Designing a nanobody against a pentapeptide repeat-containing protein

The target is a pentapeptide repeat-containing protein from the pseudomallei group, possibly a single domain of it: MRADLTRADLRDTDLIAAYLRGAKLDGADLRRANLFRANLSQILTDADTRWQGAYLNRAVRFPLAEARI

The starting nanobody, numbered sequentially along its chain: QVQLVESGGGLVQAGGSLRLSCAASGITFSDSDMGWYRQAPGKERELVAGIQAGDDSTYYADSVKGRFTISRDNAKNTVYLQMNSLKPEDTAVYYCAAQDIRDLNNVYWGQGTQVTVSS

Predicted structure:
Amino acid sequence: MRADLTRADLRDTDLIAAYLRGAKLDGADLRRANLFRANLSQILTDADTRWQGAYLNRAVRFPLAEARI
Amino acid sequence: QVQLVESGGGLVQAGGSLRLSCAASGITFSDSDMGWYRQAPGKERELVAGIQAGDDSTYYADSVKGRFTISRDNAKNTVYLQMNSLKPEDTAVYYCAAQDIRDLNNVYWGQGTQVTVSS
């Protein structure tokens, strides 16, 4: 049910409408990923998760991400 | 320095209304998802309502749908929770939460405001 994307290299990936509810994104690199309309509700992140340039328009973001650390 | 300051809590009879406000500073408010969570004694903190930056799409817990309305005023850096038809089970400390969509690695929390609904 929950994807484990810990430390995944997801830079520049097409994740439009991806179902990532509750995904483990600790240390993942999401720079410039296209997350348009993705479901990002209740994702797990940490200080090493990278977001620069990620496109989050219309992504579902509630409940809020659980930031670890 | 991020500050989230809740106000508007208090004691109200069942069936009554309250309006909570959360004034934010130290964040880019227009880029921030804003939410209200609550925690009743002996229970875990739960999402009550949220409003997303950008398109202002809203989310509500099933237990409050039709009774509570979240809104935001970007000019005042303030998010509101209008609470109507209050029930004793709405009694909780209500917390404002904020998360900048450019950095989903952090959530900021207010100190909380007590809402008590008497029968």

Every structure and every effect on binding described here comes from computation, not experiment.

1. What happens with Ile101→Thr/Asn106→Arg in the binder's CDR3, where Ile101 rests against target Arg61 and Asn106 has no steady partner? The pair is predicted to strengthen binding, and this design becomes the incumbent, the best so far. Thr101 keeps the Arg61 contact, Arg106 grazes target Ala67 and Ile69, and binder Tyr37 now lies against target Leu64. That added packing may help, but neither change can be credited alone.

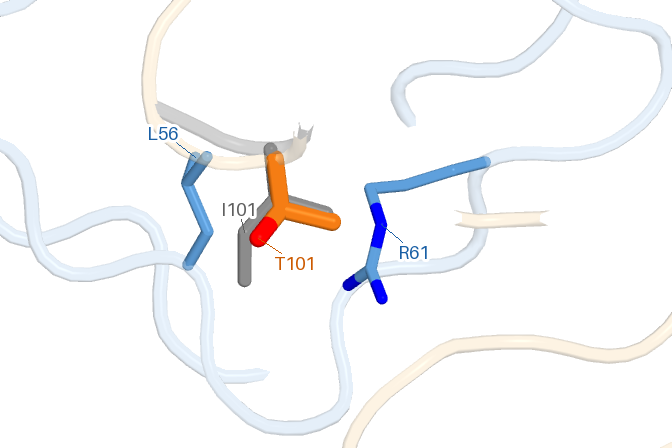
Ile101→Thr beside target Leu56 and Arg61, with the old side chain gray, the new one orange and target residues blue, as in all close-ups. Here and below, any dashes link polar atoms that lie close in one sampled model; a bond that most other predictions lack is treated as absent in the text.

2. How does Tyr59→Lys/Asp103→Glu fare, given that Tyr59 in CDR2 covers target Val60 and Phe62, while Asp103 in CDR3 only brushes target Trp51? The modelled interface deteriorates. Lys59 keeps Phe62 but loses Val60, and Glu103 stays peripheral. Binder Leu104 gains target Arg61, but binder Tyr37 stops packing against Leu64. Reduced nonpolar contact is a possible cause.

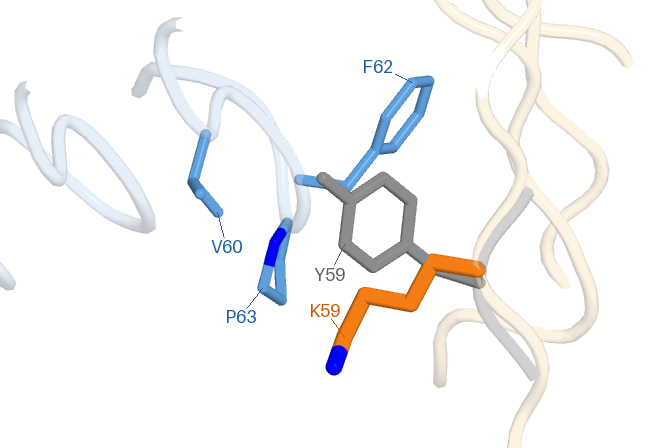
Tyr59→Lys with target Val60, Phe62 and Pro63.

3. Gln52 in the binder's CDR2 hydrogen-bonds to the backbone of target Ala59 and Arg61 and leans on Arg61 and Phe62, so what does Gln52→Ala do? The variant is predicted to bind far more weakly. Alanine scarcely reaches the target, and neighboring binder Ala53 loses its backbone hydrogen bond to Arg61. The glutamine amide, which pairs well with exposed backbone, probably anchors this loop.

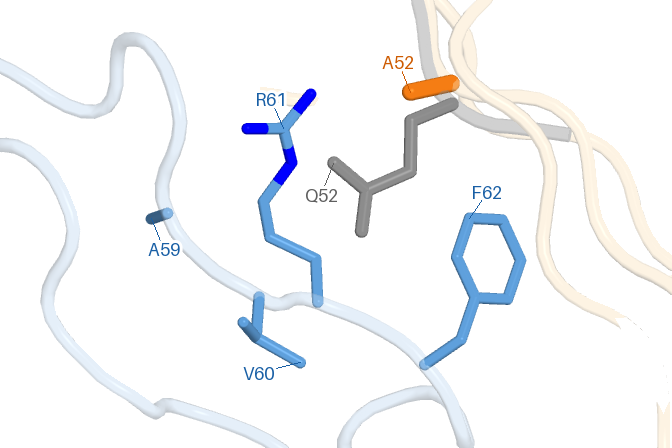
Gln52→Ala with target Ala59, Val60, Arg61 and Phe62.

4. What follows from Leu104→Asp, at a CDR3 residue that nestles against target Ile43, Trp51 and Leu56 and hydrogen-bonds through its backbone to target Thr45? The change is computed to be strongly unfavorable. No reliable binding pose emerges, so new contacts cannot be read. A carboxylate is costly to strip of water, and this nonpolar patch likely offers little in return.

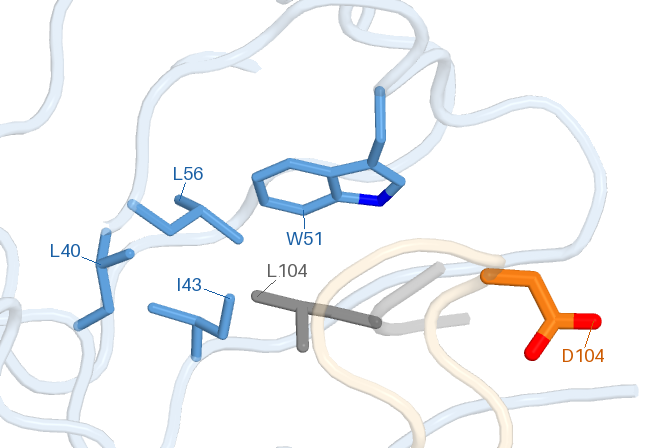
Leu104→Asp, laid onto the incumbent's pose, with target Leu40, Ile43, Trp51 and Leu56.

5. Gly50 in CDR2 makes only glancing contact with target Phe62, so what comes of Gly50→Leu? It is predicted to destabilize the complex greatly. Leucine reaches target Phe62 and Leu64, and a few contacts appear elsewhere, but binder Leu47 loses Phe62, while binder Gln99 and Leu104 lose hydrogen bonds to target Ala65 and Thr45. The added bulk seems to disturb how the target sits.

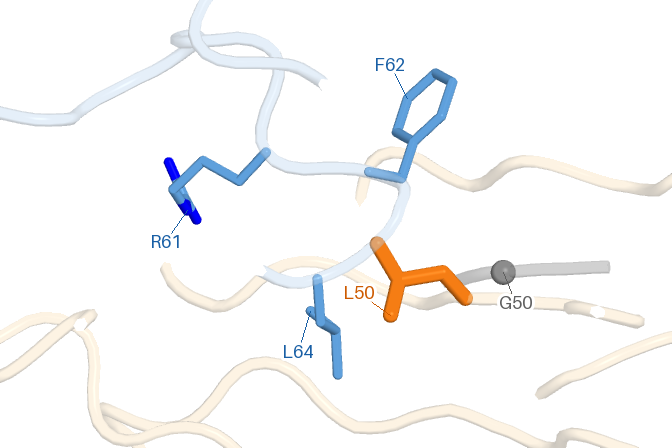
Gly50→Leu with target Arg61, Phe62 and Leu64.

6. What about Ser57→Leu/Tyr59→Asn/Val107→Thr, where Ser57 in CDR2 has no steady contact, Tyr59 covers target Val60 and Phe62, and Val107 in CDR3 meets target Leu64? The modelled interface improves, and this becomes the incumbent. Leu57 settles against target Arg58, as does binder Asp55, which also hydrogen-bonds to that residue's backbone. Asn59 keeps Phe62, and Thr107 hydrogen-bonds to the backbone of target Ala65. These gains apparently outweigh lost packing against target Val60, Leu56 and Arg61, though each change's share is unknown.

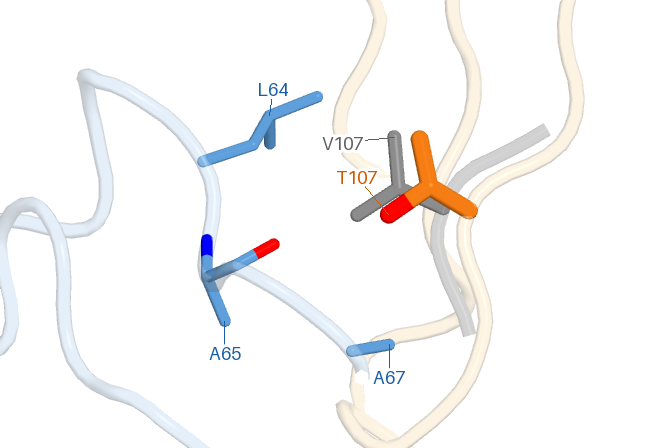
Val107→Thr with target Leu64, Ala65 and Ala67.

7. Where does Asp55→Pro/Leu57→Ile/Thr101→Ile lead, with Asp55 and Leu57 both engaging target Arg58, and Thr101 now just skimming target Leu56 and Arg61? The combination is predicted to weaken binding. Ile57 holds Arg58 and Ile101 regains Arg61, but Pro55 hardly meets Arg58, and binder Asp33 loses its packing against Arg61. The missing hydrogen bond at position 55 is a plausible contributor.

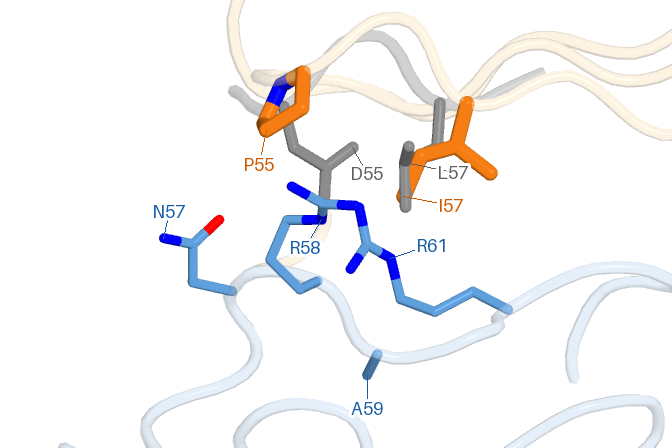
Asp55→Pro/Leu57→Ile with target Asn57, Arg58, Ala59 and Arg61.

8. And what of Asp55→Asn alone, at the CDR2 residue that lies along target Arg58 and hydrogen-bonds to its backbone? This design is predicted to bind more weakly. The hydrogen bond disappears, and binder Leu57 also slips off Arg58. Since the two side chains are nearly the same shape, the negative charge probably matters, near target Arg58 and Arg61.

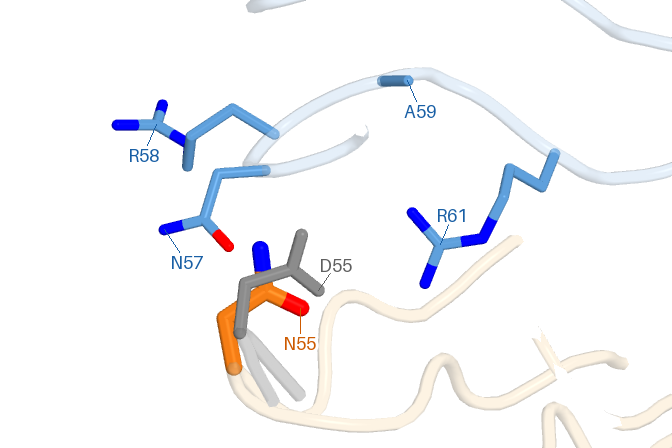
Asp55→Asn with target Asn57, Arg58, Ala59 and Arg61.

9. Asp33 in CDR1 forms a salt bridge with target Arg61 and sits against Arg61 and Phe62, while Gly50 grazes Phe62; what does Asp33→Glu/Gly50→Arg bring? The pair is computed to be highly unfavorable, and no dependable pose is found. Arginine may crowd position 50 as leucine seemed to, or glutamate may be too long for the salt bridge. The trial cannot separate these explanations.

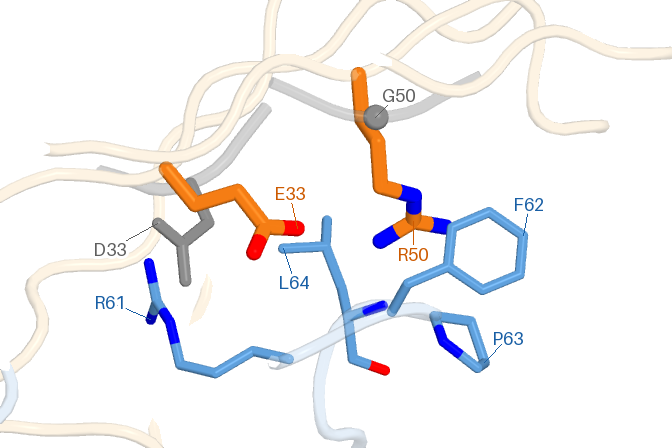
Asp33→Glu/Gly50→Arg with target Arg61, Phe62, Pro63 and Leu64.

10. What is the effect of Asp103→Tyr, at a CDR3 position that only brushes target Trp51? It is predicted to stabilize the complex, giving a new incumbent. The backbone of Tyr103 hydrogen-bonds to Trp51, and binder Leu104 gains packing against target Leu56 and Arg61, although binder Asn105 gives up hydrogen bonds to target Asp46, Thr49 and Trp51. Because the new bond uses backbone, tyrosine may act by reseating the loop.

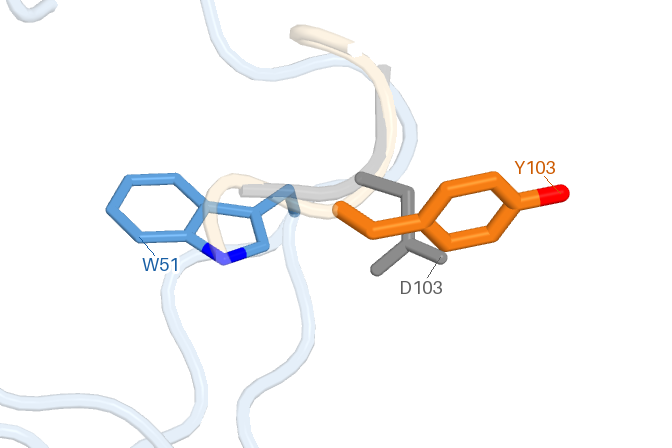
Asp103→Tyr with target Trp51.

11. How about Gly35→Glu/Leu104→Phe, when Gly35 in CDR1 lies just within reach of target Phe62, and Leu104 contacts target Trp51, Leu56, Arg61 and Thr45? The modelled interface deteriorates sharply. Phe104 keeps those contacts and adds target Ala65. Glu35 presses on target Pro63 and Leu64, while binder Tyr37 loses its hold on Leu64 and binder Asp33 loses Phe62. A charge wedged among nonpolar residues is the likelier culprit, though phenylalanine is not cleared.

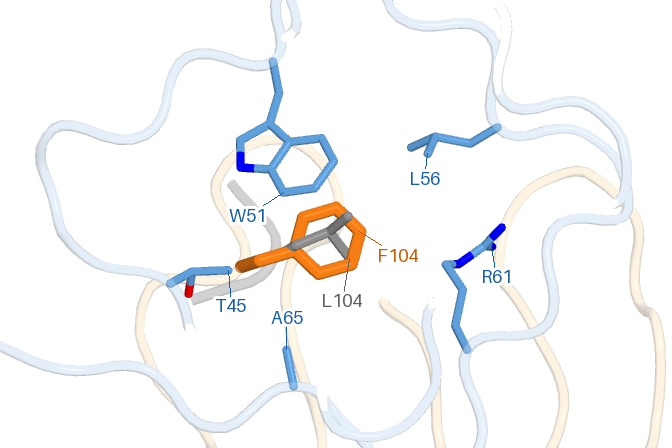
Leu104→Phe with target Thr45, Trp51, Leu56, Arg61 and Ala65.

12. What results from Tyr103→Ile/Leu104→Ile, replacing the backbone partner of target Trp51 and the leucine that spans Trp51, Leu56 and Arg61? Binding is predicted to weaken greatly. Ile103 loses the hydrogen bond, and Ile104 retains Thr45 and Trp51 but not Leu56 or Arg61. Binder Asp33, Tyr37 and Gln99 also shed packing. Isoleucine branches close to the backbone, which may distort this loop, so nonpolar character alone seems insufficient.

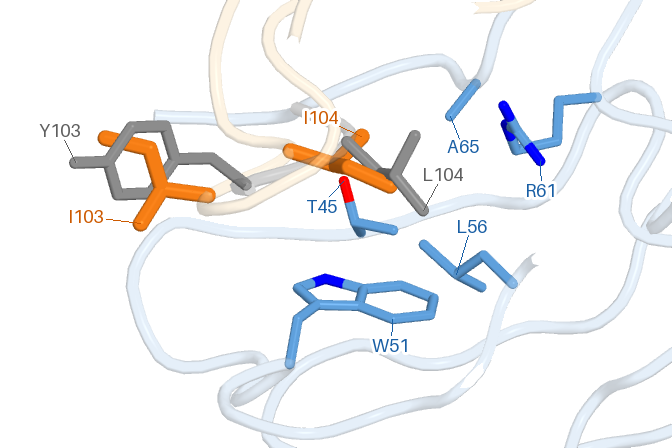
Tyr103→Ile/Leu104→Ile with target Thr45, Trp51, Leu56, Arg61 and Ala65.

13. Asn59 rests on target Phe62, and Arg102 in CDR3 lightly touches target Trp51; what does Asn59→Asp/Arg102→Lys do? Predicted binding is about the same, and the incumbent stays. Both replacements reproduce the old contacts, suggesting that these positions tolerate similar side chains.

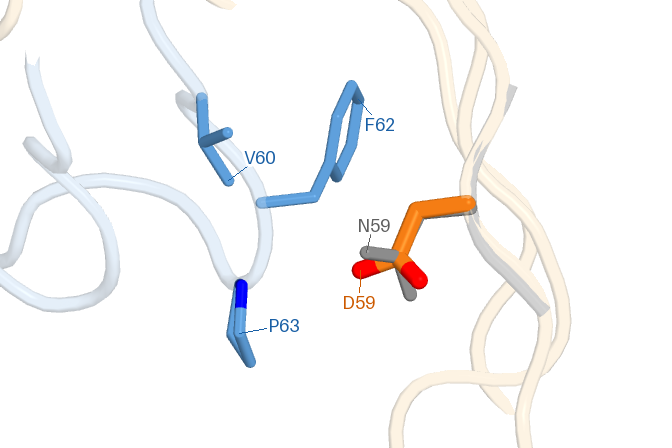
Asn59→Asp with target Val60, Phe62 and Pro63.

14. What does Asp33→Thr do by itself, at the residue that pairs with target Arg61 and contacts Phe62? It is predicted to destabilize the complex severely, leaving no trustworthy pose. Neutral threonine cannot form a salt bridge, so this isolated change points to the aspartate as a likely anchor.

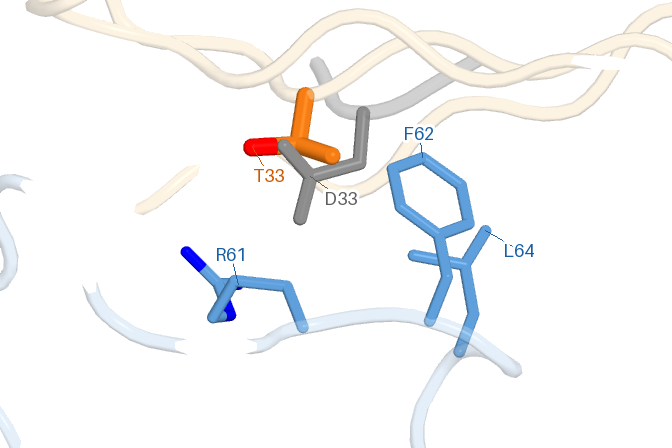
Asp33→Thr with target Arg61, Phe62 and Leu64.

15. Thr107 now makes only light contact with target Leu64 and Ala65, so how does Thr107→Ile fare? The change is computed to be roughly neutral and is not carried forward. Isoleucine packs against Leu64 without a clear gain, which suggests that the hydroxyl is dispensable here.

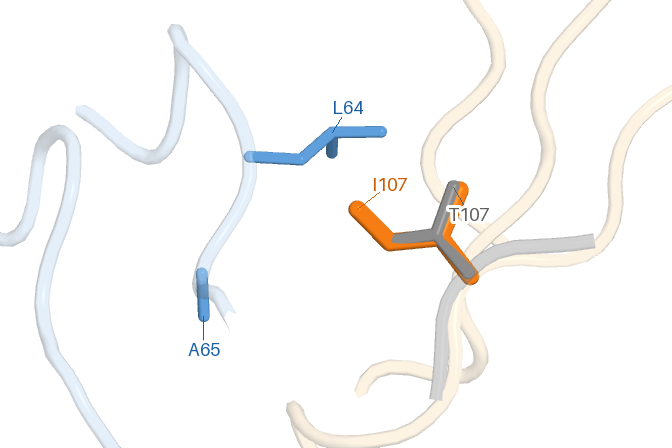
Thr107→Ile with target Leu64 and Ala65.

16. And Thr107→Ser, starting from the same light contact with target Leu64 and Ala65? The variant is predicted to bind more weakly. Serine merely grazes target Ala67, while binder Leu104 loses target Leu56 and Arg61, and binder Asn105 stops packing against target Asp46. The branching shared by valine, threonine and isoleucine may help support CDR3.

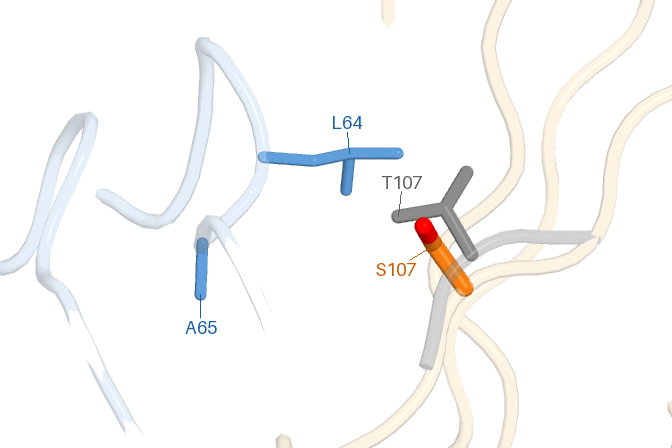
Thr107→Ser with target Leu64 and Ala65.

17. What comes of Asp33→Phe/Gly50→Ala/Leu57→Glu, where Asp33 pairs with target Arg61, Gly50 skims target Phe62 and Leu57 lies on target Arg58? The modelled interface deteriorates badly, and the pose shifts. Phe33 and Ala50 both contact Phe62, and Glu57 and binder Asp55 form salt bridges with Arg58. However, the Arg61 salt bridge is gone, binder Gln52 loses its packing, and binder Glu44 nears the like-charged target Glu66. The new contacts apparently cannot replace the original anchoring.

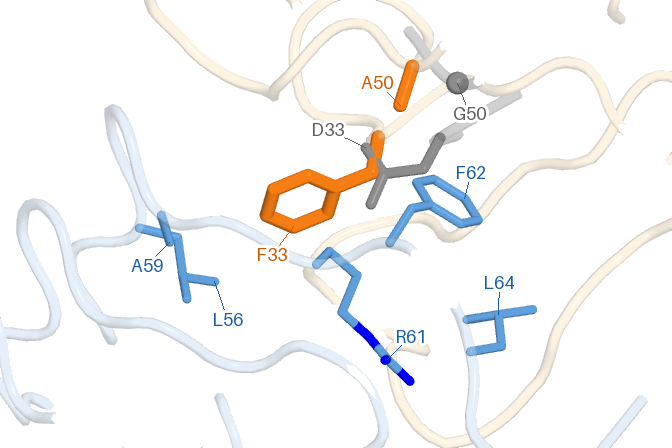
Asp33→Phe/Gly50→Ala with target Leu56, Ala59, Arg61, Phe62 and Leu64.

18. How does Gly50→Leu behave in the current incumbent, where the glycine still only grazes target Phe62? Once more it is computed to be strongly unfavorable. Leucine contacts target Phe62 and Leu64, but this time binder Asp33 and Gln52 lose Phe62. Similar results in two backgrounds suggest that glycine leaves room the aromatic ring needs.

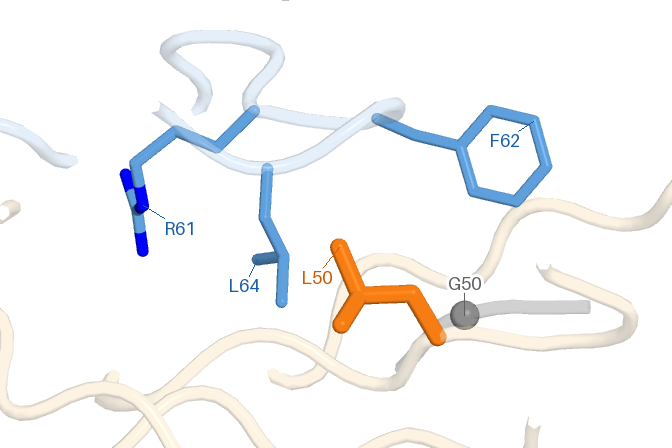
Gly50→Leu with target Arg61, Phe62 and Leu64.

19. What about Ile51→Val, at a CDR2 residue with only marginal contact to target Phe62? Predicted binding is essentially unchanged, so the incumbent stands. Valine is just as marginal. A salt bridge appears between binder Asp55 and target Arg61, but the contacts do not explain why it brings no clear benefit.

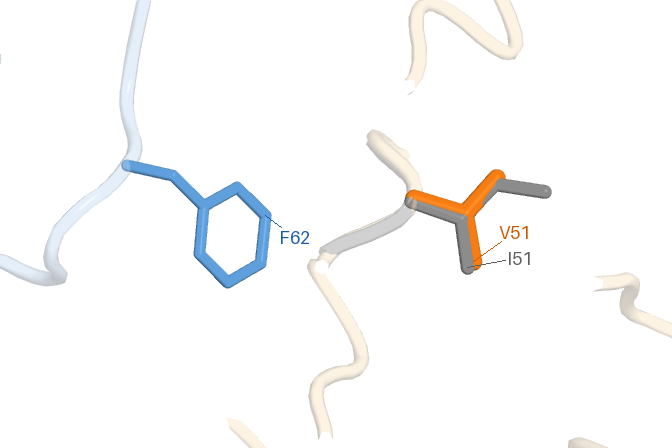
Ile51→Val with target Phe62.

The best design overall is that of trial 10, carrying Ser57→Leu/Tyr59→Asn/Ile101→Thr/Asp103→Tyr/Asn106→Arg/Val107→Thr. Its interface is modelled with confidence, and it is predicted to bind far more tightly than the start.

Its sequence: QVQLVESGGGLVQAGGSLRLSCAASGITFSDSDMGWYRQAPGKERELVAGIQAGDDLTNYADSVKGRFTISRDNAKNTVYLQMNSLKPEDTAVYYCAAQDTRYLNRTYWGQGTQVTVSS

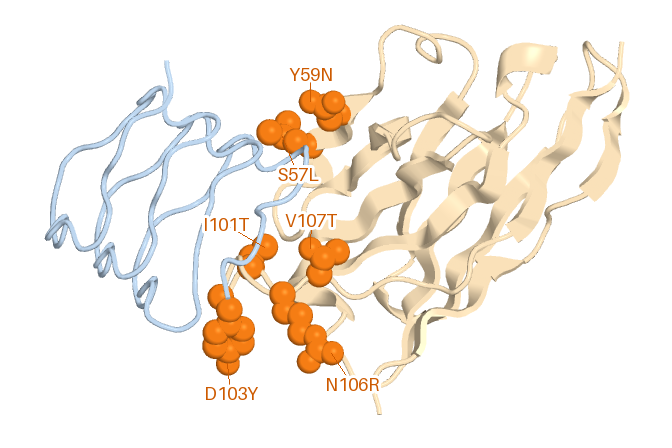
The whole final complex, with the target pale blue, the binder pale orange and side chains that differ from the start as orange spheres.

So what does this target want from a binder? The predictions favor a close fit to its loop from Arg58 to Ala65. On the binder, that means aspartate at 33 for the Arg61 salt bridge, glutamine at 52 for backbone hydrogen bonds, and aspartate at 55, with Leu57 alongside, at Arg58. Binder Tyr37, Leu47 and Gln99 hold the stretch from Phe62 to Ala65, though they were never varied.

At the nonpolar patch around target Trp51 and Leu56, the predictions favor leucine at binder position 104, tyrosine at 103 and a branched side chain at 107. Positions 51, 59 and 102 appear to accept close substitutes. They argue against bulk at Gly50, a negative charge at 104 and probably at 35, and trading the anchors at 33, 52 or 55 for contacts elsewhere.